Substitutions in a nanobody against an Rrf2 family protein

The target is an Rrf2 family protein from Eubacteriales, possibly a single domain of it: MLFTKESDYAIRVIRALQDGGKKTIKELCELEQIPSAFGYKILQKMNKSGLIEIRRGPKGGYQLAKDIGEFTLYDVVTAIEPDFAVMECVHHSCIRNESKEGCAVHRELLGIQHSVEKLLKKKTMADILKK

The starting nanobody (VHH) is: QVQLQESGGGLVQAGGSLRLSCAASGYNSGFNSMGWYRQAPGKEREFVAAIERSGFPEYADSVKGRFTISRDNAKNTVYLQMNSLKPEDTAVYYCAAAKFSTGPFDYWGQGTQVTVSS

Here is the predicted structure of the unmutated complex.
Amino acid sequence: MLFTKESDYAIRVIRALQDGGKKTIKELCELEQIPSAFGYKILQKMNKSGLIEIRRGPKGGYQLAKDIGEFTLYDVVTAIEPDFAVMECVHHSCIRNESKEGCAVHRELLGIQHSVEKLLKKKTMADILKK
Amino acid sequence: QVQLQESGGGLVQAGGSLRLSCAASGYNSGFNSMGWYRQAPGKEREFVAAIERSGFPEYADSVKGRFTISRDNAKNTVYLQMNSLKPEDTAVYYCAAAKFSTGPFDYWGQGTQVTVSS
């Protein structure tokens, strides 16, 4: 599937945090109906990517590390799936890429991948969420 | 914390070639883009080339056909192959990186000098 369930949940986390406030994992999962089994994993990936930050202390929680006008759907998807691709061979050398025929197919898939990336970068998360 | 380290600069005669490298550390999620800017004495820093996560390149018009940008995502490293160098390519070359697709480059190296003599 081009977009995973984890990517959907990450978008929901952004939506829940768009007011700039801090929320706990429990609040986020309840507000956006995110299964608790996925909540921690999603938040960890988003934190590692720099989309959200962890606030420590007795009233700890999560908040946006950047304004939703400063990143796109592409940034959210790649936070969850760093090797996002229409086909696995887009990012990896394979034996077929070494032949003339393999190079032609690989080049076409790279073109399709680029077009998909441009669409995902076209709007900021602010544009998409229409506050 | 993110650090960018350039290498490969130096003195070369016109028509010659150099290959610049820039290794990034302190961010393991992969940068959305990596690239090169340059600054000649008395001039503003100008764009040279950039390369997206997918390997899609972009070039300034002044370097198209002469320079080739590439990246190794596993090593978090970007390369600039500079061929057919001209005296006007003389500048400090800065490596740059951006985590996100919307902003300008947020992270910068210290620069490496490229000098092209006639």

The site on the target takes in helix residues N47 to S49, Y74, D75, T78, A79, E117 and K121, strand residues I52 to I54, and loop residues G50, L51, K66, E70 to T72 and P82. Numbering is sequential along each chain, not by an antibody scheme.

Every structure and binding effect here is computed, and none is measured. Each trial modifies the best design so far, called the parent. The first parent is the starting nanobody, which has no reliably predicted position on the target.

Trial 1. S54I in CDR2 and T102Y in CDR3 together make predicted binding weaker. Both trade a small hydroxyl side chain for a bulkier, more hydrophobic one. Neither design docks convincingly, so contacts cannot explain the loss, and the parent stays.

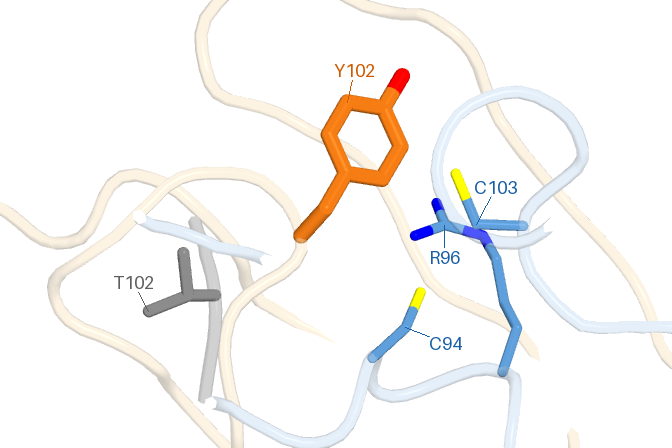
T102Y near target C94, R96 and C103, with the parent overlaid on the variant's pose; in the close-ups, old side chains are gray, new ones orange and target residues blue. In every panel, a dashed line is a polar contact in that particular model; some don't hold up in repeat predictions, and the text doesn't count them.

Trial 2. With R53Q in CDR2 and F100R and T102N in CDR3, the design is inferior by the score. CDR2 gives up a positive charge, while CDR3 gains one at the cost of an aromatic ring. The pose remains uncertain, and all three are dropped.

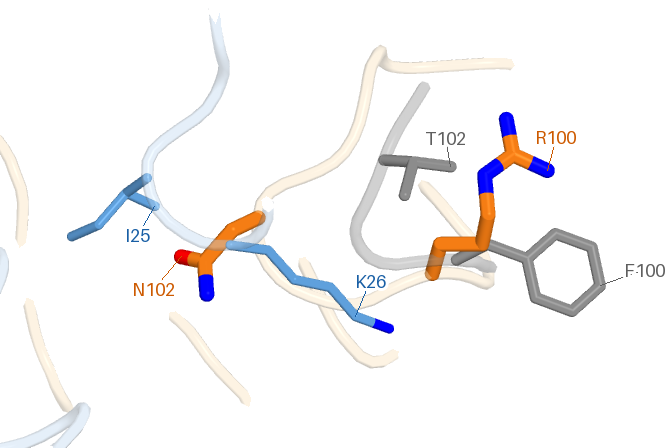
F100R and T102N near target I25 and K26, with the parent overlaid on the variant's pose.

Trial 3. S29T in CDR1 and S54T in CDR2 are expected to hurt as a pair. Each keeps a hydroxyl and adds a methyl group. There is no dependable pose to show why this matters, and both serines stay.

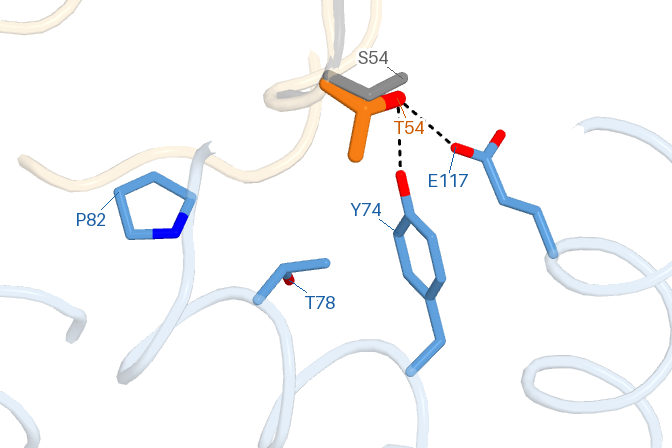
S54T near target Y74, T78, P82 and E117, with the parent overlaid on the variant's pose.

Trial 4. N32Y, alone in CDR1, gives weaker predicted binding. Tyrosine offers more packing surface than asparagine, but the nanobody has no settled position with either residue. The parent is unchanged.

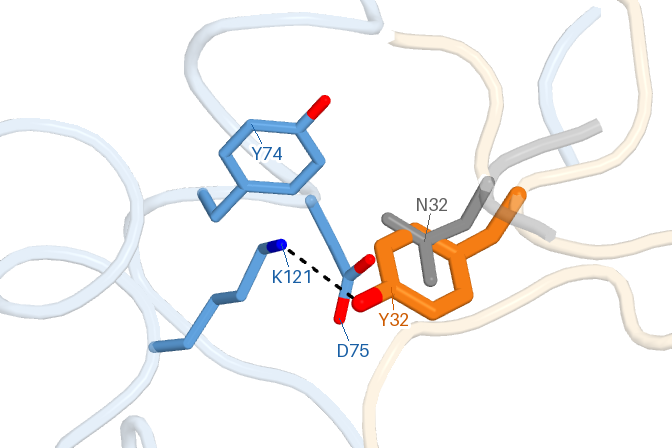
N32Y with target Y74, D75 and K121.

Trial 5. Y27F in CDR1, R53F in CDR2 and S101P in CDR3 make a variant that is inferior by the score. All three remove hydrogen-bonding groups, and proline also restricts the backbone. With no credible complex to inspect, the cause is unknown. None is kept.

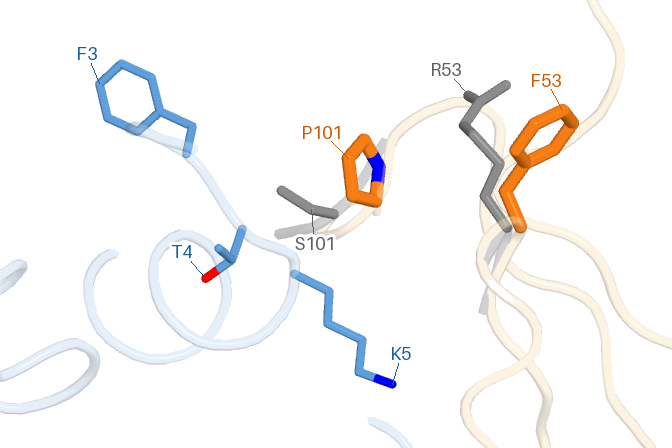
S101P and R53F near target F3, T4 and K5, with the parent overlaid on the variant's pose.

Trial 6. S54Q in CDR2 is expected to hurt. A longer polar side chain does not settle the pose, so S54 stays. Isoleucine, threonine and glutamine here have each appeared in a losing variant, though only glutamine is tested alone.

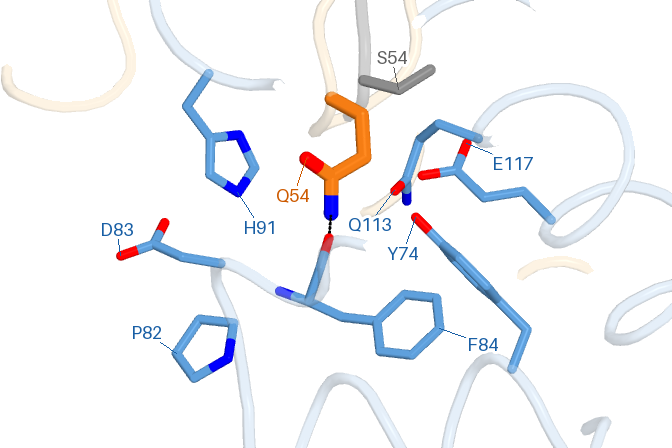
S54Q with target Y74, P82, D83, F84, H91, Q113 and E117.

Trial 7. Predicted binding is weaker with N32T in CDR1 and F56L in CDR2. An amide becomes a branched hydroxyl side chain, and a ring becomes an aliphatic group. Docking is again too uncertain to interpret, and the pair is discarded.

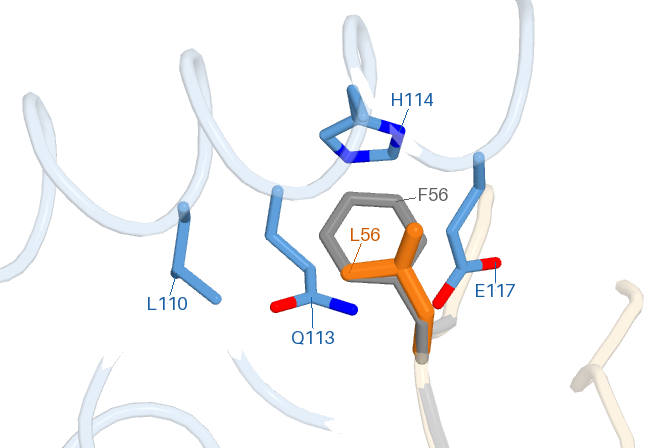
F56L near target L110, Q113, H114 and E117, with the parent overlaid on the variant's pose.

Trial 8. N28Q and G30N, both in CDR1, are superior by the score, and a credible pose appears. The binder's Q28 hydrogen-bonds to the backbone of target N47 and packs against target K48, while N30 just grazes K48. Glutamine's extra reach may help, as may replacing a flexible glycine, but the two effects cannot be separated. This becomes the parent.

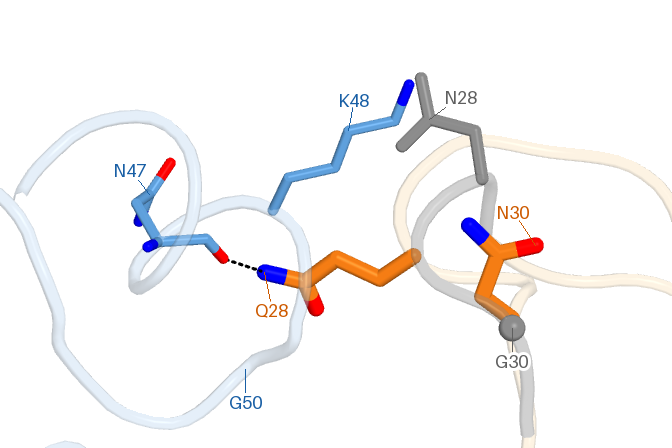
N28Q and G30N near target N47, K48 and G50, with the parent overlaid on the variant's pose.

Trial 9. Q28T in CDR1 with T102Y in CDR3 makes predicted binding much weaker. In the parent, Q28 holds target N47 and K48, while T102 lies against target E70 and hydrogen-bonds to its backbone. The variant no longer docks reliably. Threonine may be too short at 28, or tyrosine too large at 102. Both are rejected.

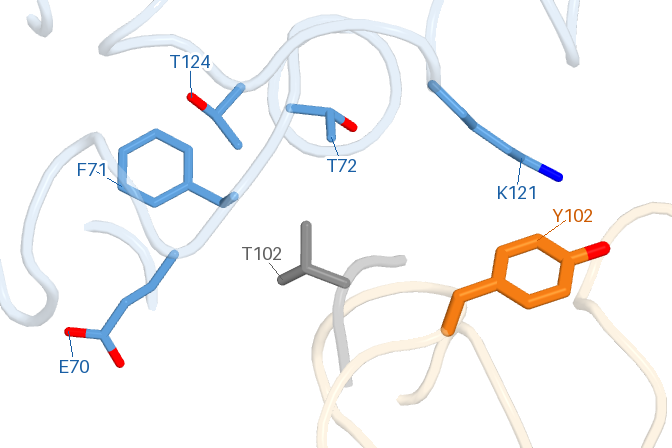
T102Y near target E70, F71, T72, K121 and T124, with the variant overlaid on the parent's pose.

Trial 10. N32Y in CDR1 and K99R in CDR3 are expected to help. Where N32 only brushes target Y74 and D75, Y32 packs against Y74 and K121 and hydrogen-bonds to K121. Position 99 stays in light contact with target S49 and G50. The new contacts point to the tyrosine, although it is not isolated here. Since N32Y alone loses in trial 4, any benefit probably depends on the altered CDR1 or on R99. Both carry forward.

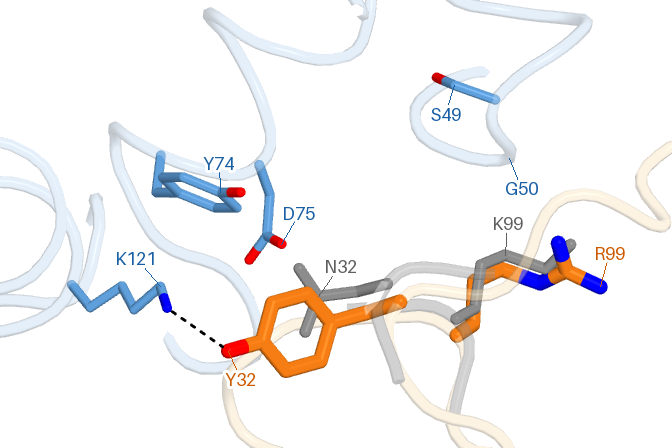
N32Y and K99R with target S49, G50, Y74, D75 and K121.

Trial 11. S33A in CDR1, with S54A and F56H in CDR2, gives stronger predicted binding. F56 has no lasting contact, whereas H56 packs against target H114 and hydrogen-bonds to target E117. Histidine keeps a flat ring while adding a donor for that carboxylate, a plausible source of the gain. Position 33 makes no steady contact either way, and 54 still skims target Y74 and E117. Elsewhere, the binder's Y27 comes to rest against target N47. All three join the parent.

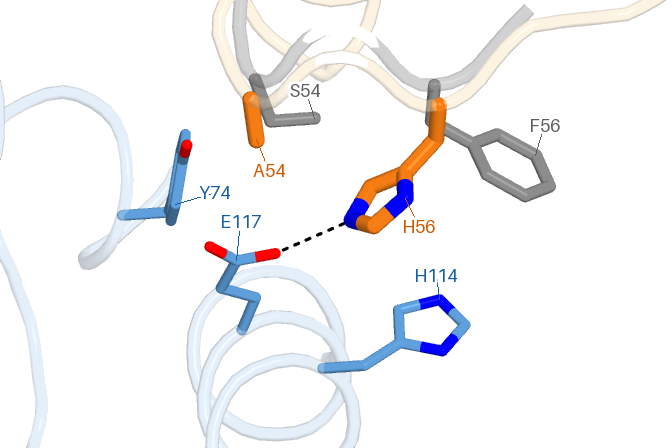
F56H and S54A with target Y74, H114 and E117.

Trial 12. Y27P in CDR1 is superior by the score. Y27 hydrogen-bonds to target N47 and packs against N47 and K48, and proline keeps none of this. Instead the loop rearranges: the binder's S29 and N30 both form backbone-to-backbone hydrogen bonds with target K48, and Q28 leaves N47 and K48 to lie against G50. H56 also loses its packing with target H114. The new backbone pairing seems to outweigh the lost contacts, and P27 is kept.

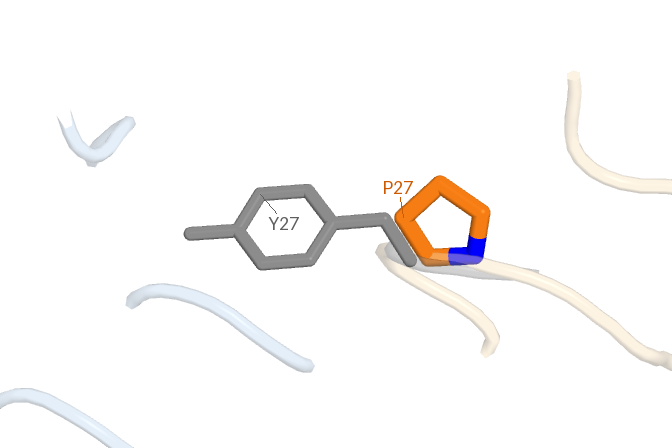
Y27P, with the parent overlaid on the variant's pose and no target residue near enough to draw.

Trial 13. Q28G and N30R in CDR1, plus T102S in CDR3, are expected to hurt badly. In the parent, Q28 rests against target G50, N30 pairs with the K48 backbone and packs against K48 and S49, and T102 engages E70 and F71. The variant has no trustworthy pose. Glycine removes a side chain, arginine brings bulk and positive charge near a lysine, and serine lacks threonine's methyl. Any of these could be responsible, and the parent stays.

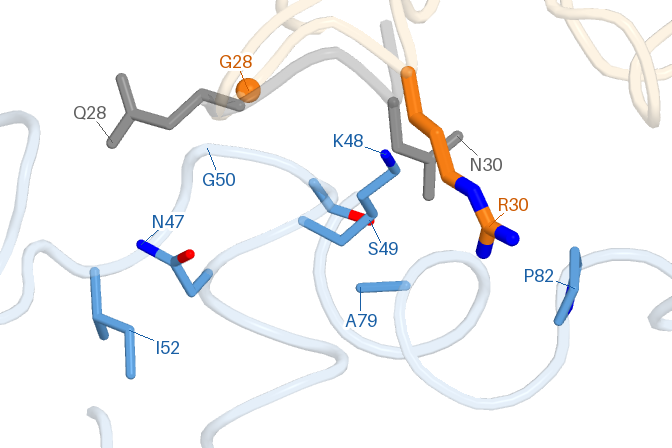
N30R and Q28G with target N47, K48, S49, G50, I52, A79 and P82.

Trial 14. Predicted binding is stronger with P27Y and S29T in CDR1 and D106A in CDR3. Unlike the proline, the restored Y27 reaches the target, hydrogen-bonding to N47 and E53 and packing against E53. T29 keeps the backbone bond to target K48, and Q28 regains its bond to the N47 backbone. Position 106 loses a negative charge but has no steady contact before or after. Given trial 12, tyrosine probably suits this arrangement of the loop without being better in every setting. All three are kept.

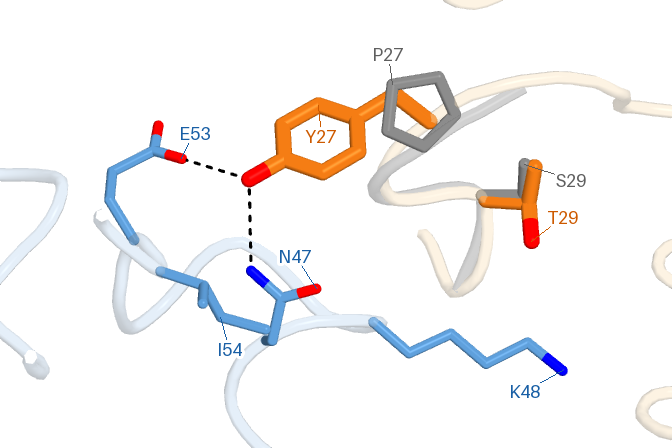
P27Y and S29T with target N47, K48, E53 and I54.

Trial 15. R53K in CDR2 with S101N in CDR3 is far inferior by the score. The parent's R53 hydrogen-bonds to the backbones of target D75 and T78 and to the T78 side chain, and packs against T78 and A79. S101 bonds to target T72 and D75. After the substitutions, the pose is lost. Lysine keeps the charge but lacks arginine's spread of donors, and asparagine may not fit where serine does. Neither is tested alone, and neither is kept.

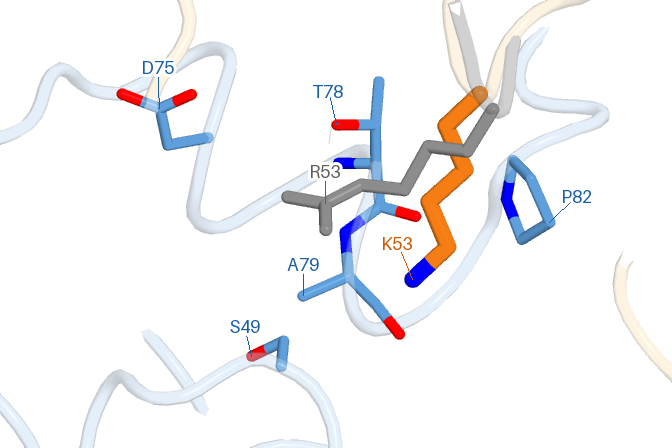
R53K near target S49, D75, T78, A79 and P82, with the variant overlaid on the parent's pose.

Trial 16. Q28G and N30R in CDR1, now with A98I in CDR3, make predicted binding much weaker. The parent's Q28 bonds to the backbones of target N47 and I52, N30 sits against K48 and S49, and A98 makes no steady contact. The variant cannot be placed with confidence. The CDR1 pair shared with trial 13 is the likeliest cause, though both trials include a third substitution. The parent stays.

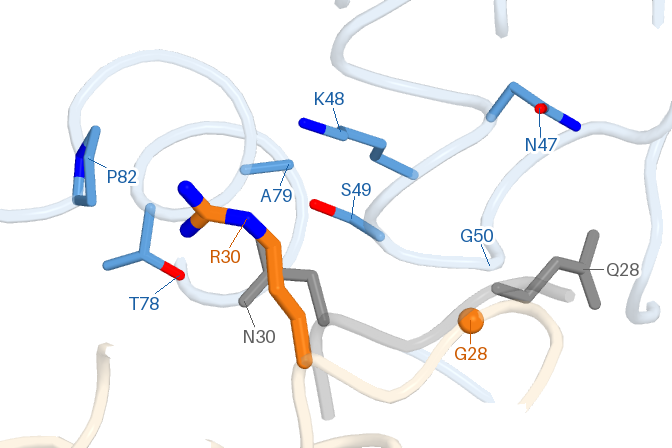
N30R and Q28G with target N47, K48, S49, G50, T78, A79 and P82.

The best design comes from trial 14. It carries N28Q, S29T, G30N, N32Y, S33A, S54A, F56H, K99R and D106A, has a confidently modelled interface, and is far superior to the start by the score: QVQLQESGGGLVQAGGSLRLSCAASGYQTNFYAMGWYRQAPGKEREFVAAIERAGHPEYADSVKGRFTISRDNAKNTVYLQMNSLKPEDTAVYYCAAARFSTGPFAYWGQGTQVTVSS

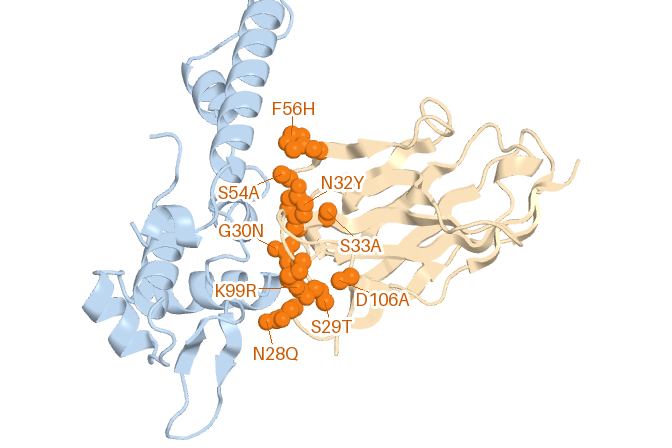
The whole final complex, with the target pale blue, the binder pale orange and side chains that differ from the start as orange spheres.

For this target, the predictions favor a CDR1 that hydrogen-bonds to exposed backbone. Binder positions 29 and 30 pair with target K48 through their own backbones, with threonine and asparagine as the side chains. A long amide at 28 reaches the backbone of target N47 and I52, and in this arrangement tyrosine at 27 engages N47 and E53.

Around target Y74, the models favor rings and polar partners. The binder's Y32 packs against Y74, the unvaried E52 hydrogen-bonds to it and forms a salt bridge with K121, and H56 bonds to E117. Arginine at 53 supplies donors for target D75 and T78, and a small residue appears preferable at 54.

In CDR3, the favored design has R99 bonding to the backbone of target S49 and an aromatic F100 lying against G50, L51, K66, F71 and D75. Small hydroxyl residues follow, with S101 serving target T72 and D75, and T102 serving E70.

The predictions argue against shortening Q28, putting arginine at 30, or replacing R53, S101 or T102, even conservatively. These warnings all come from combined substitutions, so the cost of each alone is unknown.